Client: The target is a bacterial intradiol ring-cleavage dioxygenases domain-containing protein.

Its sequence is: MTASALRLGIALLLLGSAPLLTTAQPACAPTAPDMEGPFYKPGAPTRESTGKGFVVSGTVKSAGSCAPIGAARVEWWQANPRGTYDDEHRGTLVTRSDGTYRFETDPPPPYFGRPPHIHFKVFAPGHRALTTQLYPKPGQTEMTFDLVIVKQ

The starting minibinder is: MTFKQWLLKVFRQAMIIDVNKVDDPKLQKQVRKFAKNLMSQQASDEERRQLGARFKTADEVADELIKLLREERAKQ

The predicted pose of the binder on its target:
Amino acid sequence: MTASALRLGIALLLLGSAPLLTTAQPACAPTAPDMEGPFYKPGAPTRESTGKGFVVSGTVKSAGSCAPIGAARVEWWQANPRGTYDDEHRGTLVTRSDGTYRFETDPPPPYFGRPPHIHFKVFAPGHRALTTQLYPKPGQTEMTFDLVIVKQ
Amino acid sequence: MTFKQWLLKVFRQAMIIDVNKVDDPKLQKQVRKFAKNLMSQQASDEERRQLGARFKTADEVADELIKLLREERAKQ
């Protein structure tokens, strides 16, 4: 009996129903905090570039709800290509109304004992400040980095 | 925290090292690079401001870090 083909068709219909449940998922887990290190400086200039060859983009979201956060402040700093921190590799962005941000920078070099990394701070009204790090992989020219922050 | 504790903390945040290798010339060269970068990148907080008040040169900061790392090795 060829009833097995009908059971495969029913399974496809069940897969079609599953997307509705994803809109009610428990939501964005908070981005794990990471070390600040010794080189953070407040007041980095508002700009969209600190170099060329590596693009970072993403969305700032409230943990739990996954609601995007417009007008959040995103600060980044990193070692320059010579492996030292300088003012040319610090920047500040404010997220768009849809919570998105984007900047381009020089690919960070490895630092003794540590992989290449970019430091971040994220601030938004009613939320705890986040300090974290992004770890680019070798050869990547871009990464998406969503920043999920926790209400106070 | 004491100034010595703060200095060692910020060094460890920046570098991953084996304290048993503190006398290795390669490690000491990297400690001196770190000290130079730390001195050139003043922060607004009181502890970082105190760094500039205590040390006139990056080599003095590096010498203190090497001393602190040797003390840690001796405690093992």
């Amino acid at each position: 009996m060829t009833a097995s083909a009908l059971r495969l068709g029913i399974a496809l219909l069940l897969l079609g129903s599953a997307p509705l449940l994803t809109t009610a998922q428990p939501a964005c887990a908070p981005t794990a905090p990471d070390m600040e290190g010794p080189f953070y400086k407040p007041g980095a200039p508002t700009r969209e570039s600190t170099g060329k060859g590596f693009v970072v983009s993403g969305t700032v979201k409230s943990a739990g709800s996954c609601a995007p956060i417009g007008a959040a402040r995103v600060e980044w700093w990193q070692a320059n290509p010579r492996g030292t921190y300088d003012d040319e590799h610090r920047g500040t962005l404010v997220t768009r109304s849809d919570g998105t941000y984007r900047f381009e920078t020089d690919p960070p070099p490895p630092y003794f004992g540590r992989p290449p990394h970019i430091h971040f701070k994220v601030f938004a009204p009613g939320h705890r400040a986040l300090t974290t790090q992004l770890y680019p992989k070798p050869g990547q020219t871009e990464m998406t980095f969503d920043l999920v922050i926790v209400k106070q | 925290m004491t100034f010595k504790q703060w200095l060692l903390k910020v060094f460890r945040q920046a570098m991953i090292i084996d304290v048993n290798k503190v006398d290795d010339p390669k490690l000491q060269k990297q400690v001196r690079k770190f000290a130079k970068n730390l001195m050139s990148q003043q922060a607004s907080d009181e502890e970082r401001r105190q760094l500039g008040a205590r040390f006139k040169t990056a080599d003095e900061v590096a010498d203190e870090l090497i001393k602190l790392l040797r003390e840690e090795r001796a405690k093992q």

Consultant: Every structure and outcome here is a computed prediction, with no experiment to confirm it.

Client: I only have budget for candidates that improve binding. Does the binder mutation N37V qualify?

Consultant: It doesn't; predicted binding drops sharply. In helix 2, N37 rests against the target's F39, T84 and Y85 and hydrogen-bonds to the Y85 backbone. With valine, no reliable bound arrangement emerges. Its side chain cannot make that bond and is less suited to a helix, and either may matter.

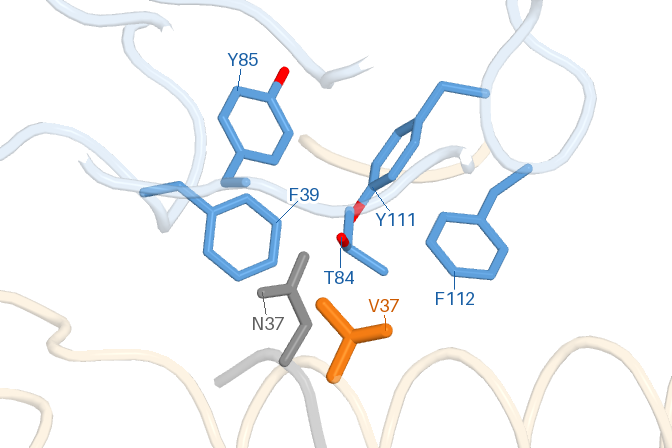
N37V, with the old side chain in gray, the new one in orange, and target residues F39, T84, Y85, Y111 and F112 in blue. In every panel, a dashed line is a polar contact in that particular model; the text counts only contacts that most of the models share.

Client: Does L27I make the binder less effective?

Consultant: No, it is predicted to be about equally effective. Neither side chain at this helix 2 position keeps steady contact with the target. Binder R48 stops packing against target P38, at little apparent cost. The starting design remains the template, meaning the best design so far, on which each candidate is built.

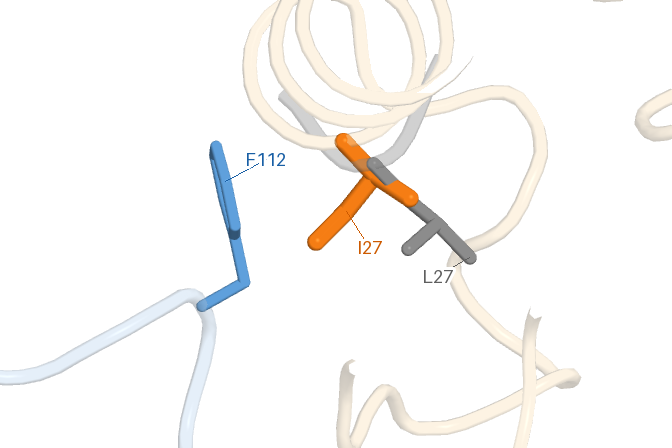
L27I, shown with target F112.

Client: True or false: compared with the template, A14I changes binding very little.

Consultant: False; modelled binding deteriorates badly. A14, in helix 1, sets its methyl group against target P38. With isoleucine the binder has no dependable placement, perhaps because a side chain that branches so near the backbone crowds this spot.

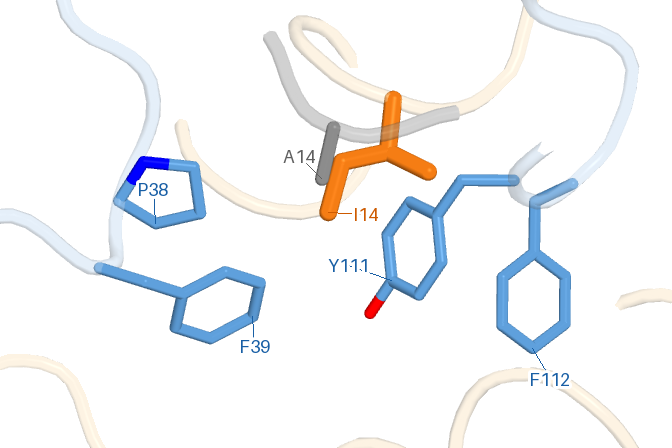
A14I beside target P38, F39, Y111 and F112.

Client: How does A14G stack up against the template?

Consultant: Far behind it in the predictions, with no convincing complex. Glycine removes the methyl that meets target P38 and makes a helix more flexible, so extra room probably comes at the cost of both contact and shape.

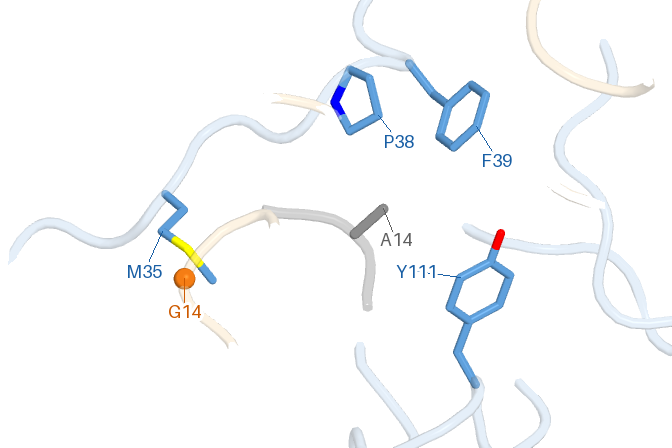
A14G laid onto the template's pose, with target M35, P38, F39 and Y111.

Client: Does A14W qualify for my budget?

Consultant: It doesn't; expected binding falls a long way. Alanine's small contact with target P38 gives way to an uncertain placement of the whole binder. The large, rigid indole ring is probably hard to accommodate here.

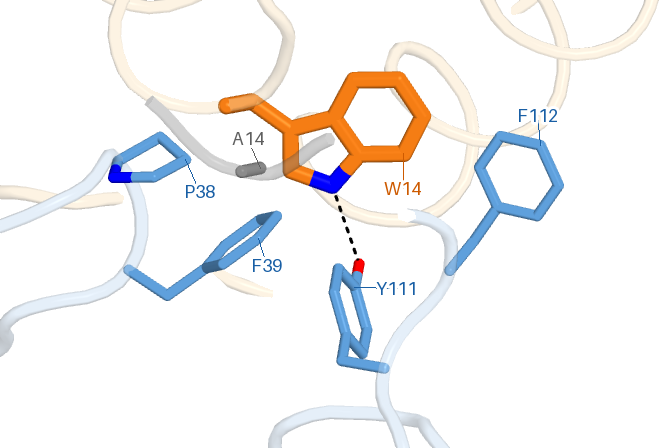
A14W near target P38, F39, Y111 and F112.

Client: Does Q41E render the binder less effective?

Consultant: No, it is predicted to be far more effective, and it becomes the template. In the loop after helix 2, binder Q41 lies against target F39 and Y85 and hydrogen-bonds to target R90 and the Y85 backbone. E41 instead bonds through its own backbone to target K41.

Nearby, binder L38 now meets target P38, and binder Q42 settles against target Y85 and D86, while binder R48 lets go of target P38. A negative charge may suit a surface bearing lysine and arginine, but no salt bridge appears for E41, so I infer that the benefit lies largely in how the loop sits.

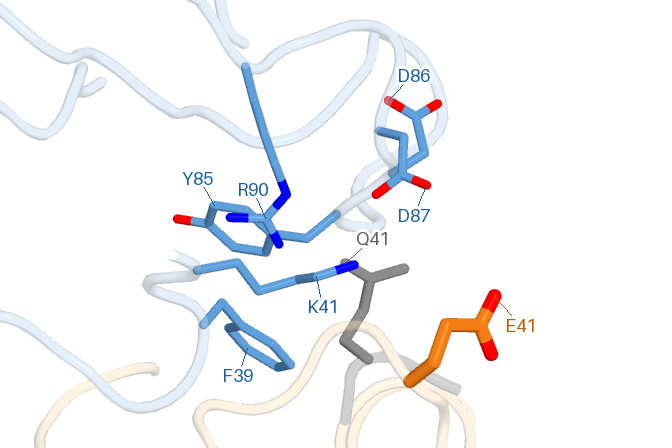
Q41E among target F39, K41, Y85, D86, D87 and R90.

Client: True or false: on this new template, N37R makes little difference.

Consultant: False; computed binding is much worse, and the binder's position becomes uncertain. Arginine can donate hydrogen bonds, but it is long and charged, and probably cannot reproduce asparagine's close fit against target F39, T84 and Y85.

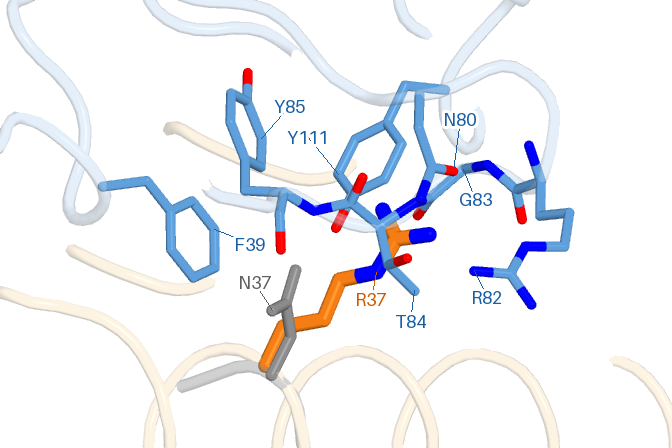
N37R laid onto the template's pose, with target residues including F39, R82, T84 and Y85.

Client: Where does A43F stand against the template?

Consultant: Far behind on predicted binding. The binder's loop residue A43 only grazes target P38, F39, Y40 and K41, whereas phenylalanine presses against the last three. Binder E41 gains salt bridges to target K41 and R90 but loses its backbone bond, and binder L38 and Q42 leave target P38 and Y85, respectively. The ring seems to make its contacts by pushing the loop out of a better arrangement.

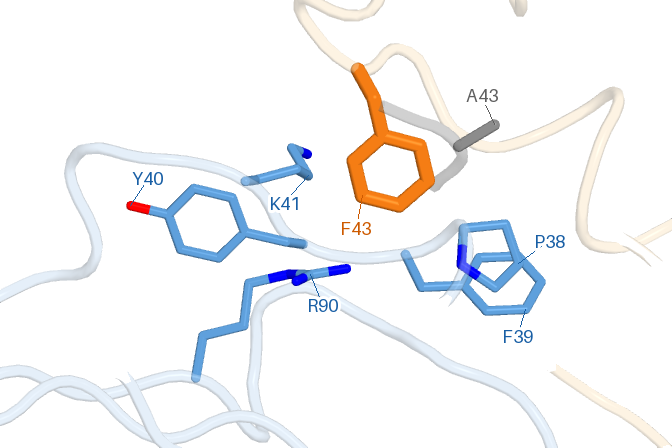
A43F, with the old binder laid onto the new pose, near target P38, F39, Y40, K41 and R90.

Client: Is V10M an improvement I can spend on?

Consultant: It isn't; modelled binding goes down steeply. Both side chains touch target P38 from helix 1, so the local contact doesn't explain it. Farther away, binder L38, E41 and Q42 show the same losses and new salt bridges as with A43F, suggesting that the longer methionine shifts the binder's seating.

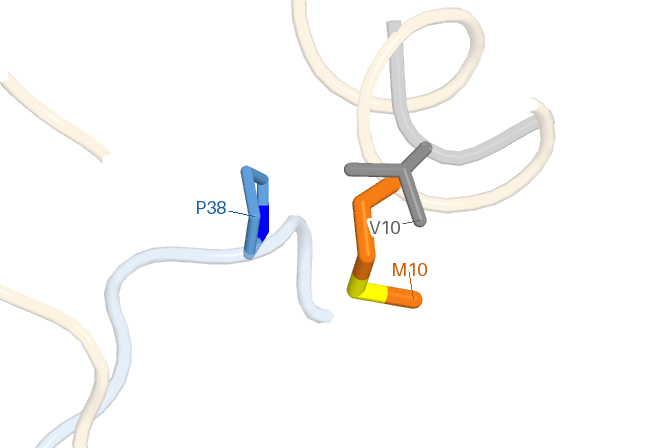
V10M next to target P38.

Client: Does S44T leave the binder less effective?

Consultant: Yes, much less, by prediction. The binder's loop residue S44 makes a backbone-to-backbone hydrogen bond with target P38, while threonine keeps no stable contact. Binder E41 trades its backbone bond to target K41 for a salt bridge, and binder Q42 no longer rests on target Y85 and D86. The added methyl may change the loop's preferred shape, which is how a side chain can matter even to a backbone contact.

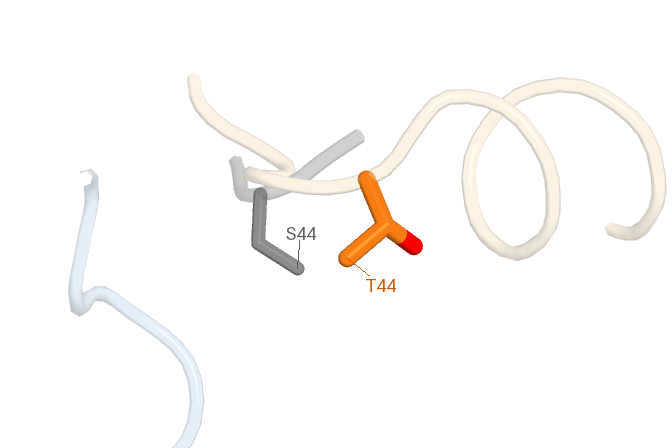
S44T, with the old binder laid onto the new pose and no target residue close enough to draw.

Client: True or false: L38Y leaves binding nearly unchanged.

Consultant: False; binding is expected to deteriorate greatly. Binder L38, in helix 2, leans on target P38, and the tyrosine candidate yields no trustworthy complex. A longer, flat ring with a polar tip probably fits this nonpolar contact poorly.

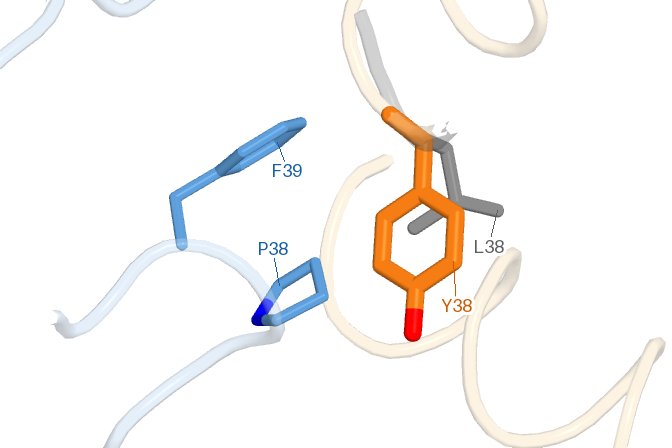
L38Y alongside target P38 and F39.

Client: How does A14E compare with the template?

Consultant: Roughly level in predicted binding, so it is not carried forward. Alanine touches only target P38. Glutamate also reaches target F39, Y85 and Y111, hydrogen-bonds to target Y85, H117 and H119, and forms a salt bridge with target R114. The cost of stripping water from its charge may cancel those gains. It also suggests that size alone does not decide what fits here.

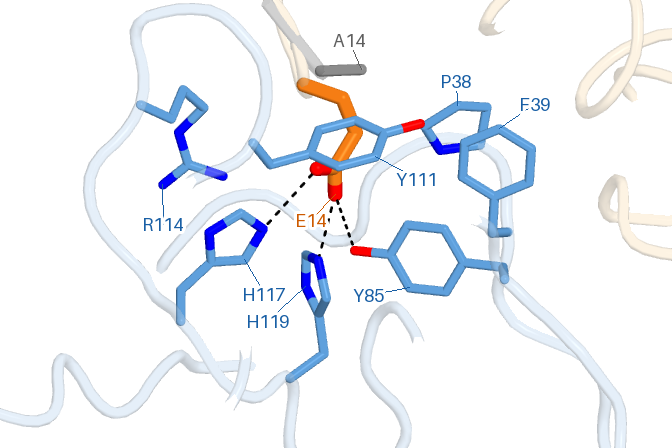
A14E among target P38, F39, Y85, Y111, R114, H117 and H119.

Client: Does A14W make my budget when the template carries E41?

Consultant: It doesn't; computed binding goes down. Tryptophan loses alanine's contact with target P38 and only brushes target F39, Y111 and R114. Binder I16 gains a backbone hydrogen bond to target G113 but stops packing against that residue and target R114. Unlike flexible glutamate, the ring appears unable to settle into this space.

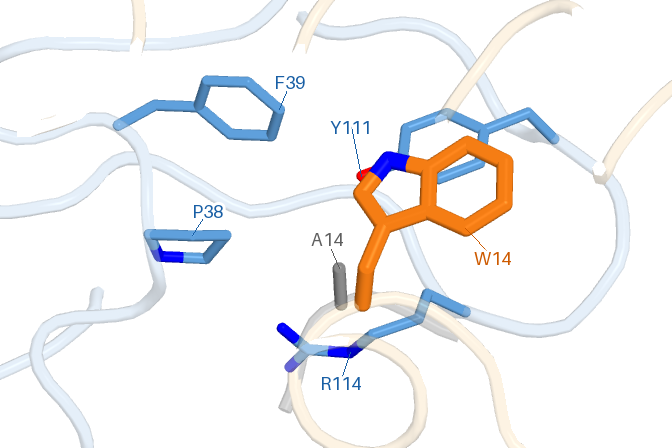
A14W with target P38, F39, Y111 and R114.

Client: Does Q42S make the binder less effective?

Consultant: Yes, it is predicted to be less effective. The binder's loop residue Q42 lies against target Y85 and D86 and hydrogen-bonds to target D87 and R90. Serine still touches Y85, bonds to its backbone and keeps a bond from its own backbone to R90, but the other contacts go. It is probably too short to span this polar patch, and a new contact between binder A43 and target F39 does not compensate.

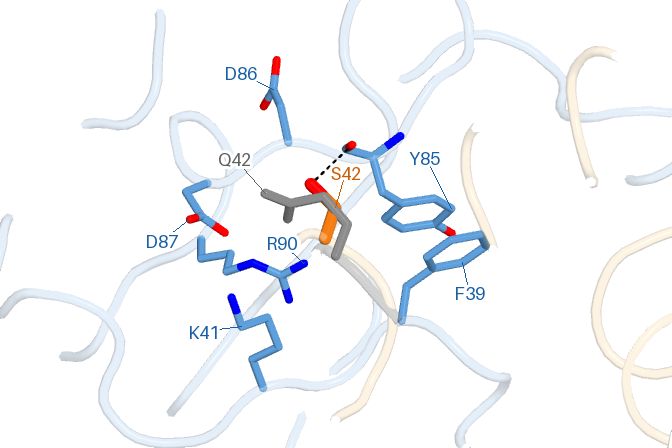
Q42S near target F39, K41, Y85, D86, D87 and R90.

Client: True or false: Q42Y has very little effect on binding.

Consultant: False; modelled binding suffers heavily. Tyrosine gives up glutamine's network and touches only target P38. Binder E41 and S44 lose their backbone bonds to the target, and binder E47 leaves target P38. Although E41 gains salt bridges and a contact with target F39, the bulky ring seems to dislodge the loop.

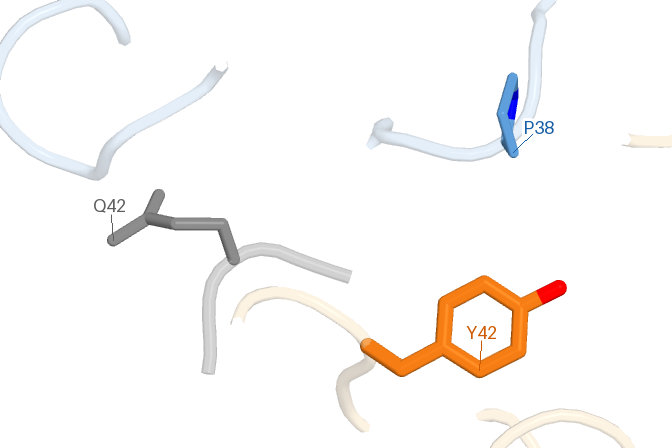
Q42Y, with the old binder laid onto the new pose, beside target P38.

Client: How does N37P stack up?

Consultant: Far behind the template in the predictions, with no clear way of docking. Proline lacks the amide that bonds to the backbone of target Y85, and it may distort helix 2. Together with valine and arginine, it points to a preference for asparagine's short, polar side chain.

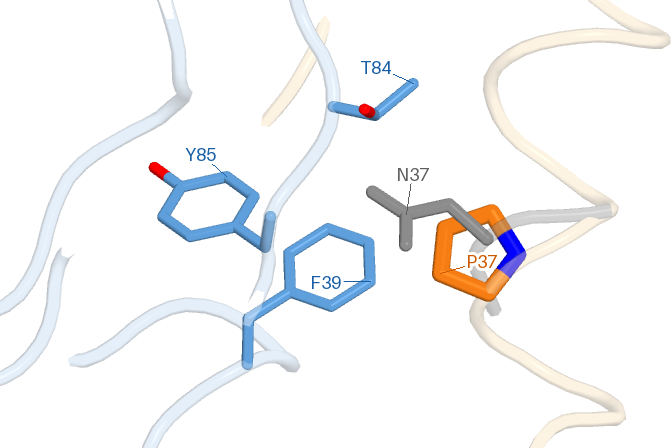
N37P laid onto the template's pose, with target F39, T84 and Y85.

Client: Does A43P earn a place in my budget?

Consultant: It doesn't; expected binding drops substantially. Alanine's light touch on the target gives way to no lasting contact. Binder E41 gains salt bridges and meets target F39 but loses its backbone bond, while binder L38 and Q42 part from target P38 and Y85. Proline's restricted backbone probably reshapes the loop, as phenylalanine's bulk seems to.

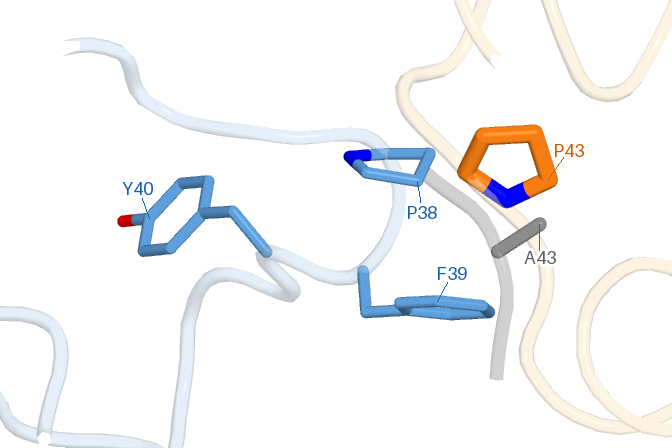
A43P near target P38, F39 and Y40.

Client: Is the binder less effective with E41Y?

Consultant: Yes, far less, as modelled. Tyrosine spreads across target F39, K41, Y85, D86 and D87, but the backbone bond to target K41 disappears. Binder Q42 loses its packing against target Y85 and D86, and binder L38 leaves target P38. The ring seems to occupy surface that Q42 uses better.

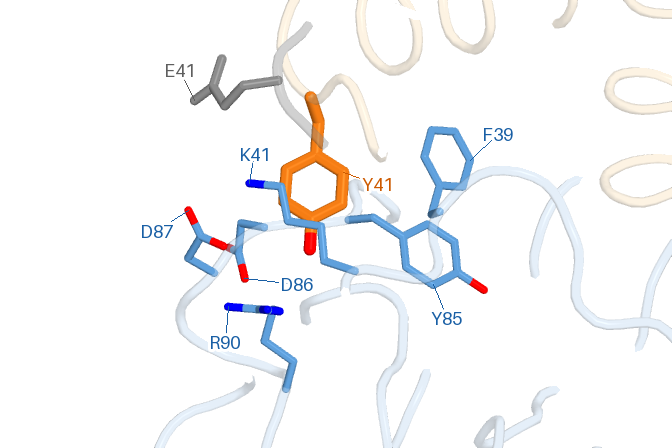
E41Y among target F39, K41, Y85, D86, D87 and R90.

Client: True or false: compared with the template, F34M changes binding very little.

Consultant: False; predicted binding improves, and this candidate becomes the template. In helix 2, F34 contacts target P38 and F39, whereas methionine contacts target F39, Y111 and F112. Its flexible chain may fit among these aromatic rings better than another rigid ring does.

Other shifts may contribute. Binder N37 gains a hydrogen bond to target Y111, and binder Q42 reaches target F39 and T84. Binder K33 and N37 both leave T84, and K33 loses its bond to the backbone of target R82.

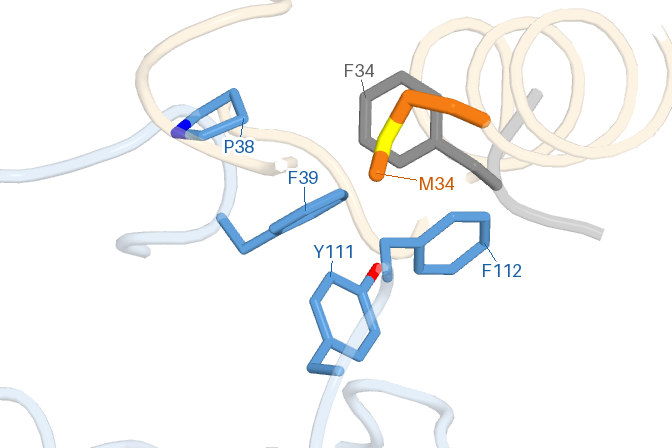
F34M with target P38, F39, Y111 and F112.

Client: Which design is best overall?

Consultant: The one carrying Q41E and F34M, which is predicted to bind far better than the start, with a confidently modelled interface.

Its sequence is: MTFKQWLLKVFRQAMIIDVNKVDDPKLQKQVRKMAKNLMSEQASDEERRQLGARFKTADEVADELIKLLREERAKQ

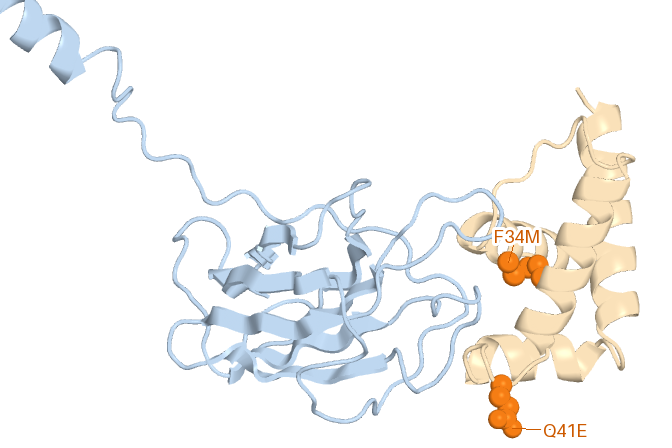
The whole final complex, with the target in pale blue, the binder in pale orange, and the Q41E and F34M side chains as orange spheres.

Client: What does this target want from a binder?

Consultant: The predictions favor small or medium nonpolar side chains over the target's proline and aromatic rings. Binder V10, A14 and L38 gather around target P38, flexible binder M34 lies among target F39, Y111 and F112, and binder M15 and I16 cover target F112 to R114. At binder position 37, asparagine is favored over every replacement tried. Position 14 tolerates glutamate, though without a gain.

In the binder's loop after helix 2, they favor glutamate at 41, the long polar reach of glutamine at 42, and small alanine and serine at 43 and 44. That combination accompanies backbone hydrogen bonds to target K41, R90 and P38.

They disfavor aromatic rings at binder positions 14, 38, 41, 42 and 43, branching close to the backbone at 14, 37 and 44, and proline at 37 or 43. Glycine at 14, methionine at 10 and serine at 42 also lower predicted binding. Several much poorer candidates gain salt bridges or local packing, so the predictions appear to favor keeping the loop seated, with its backbone bonds intact, over simply adding contacts.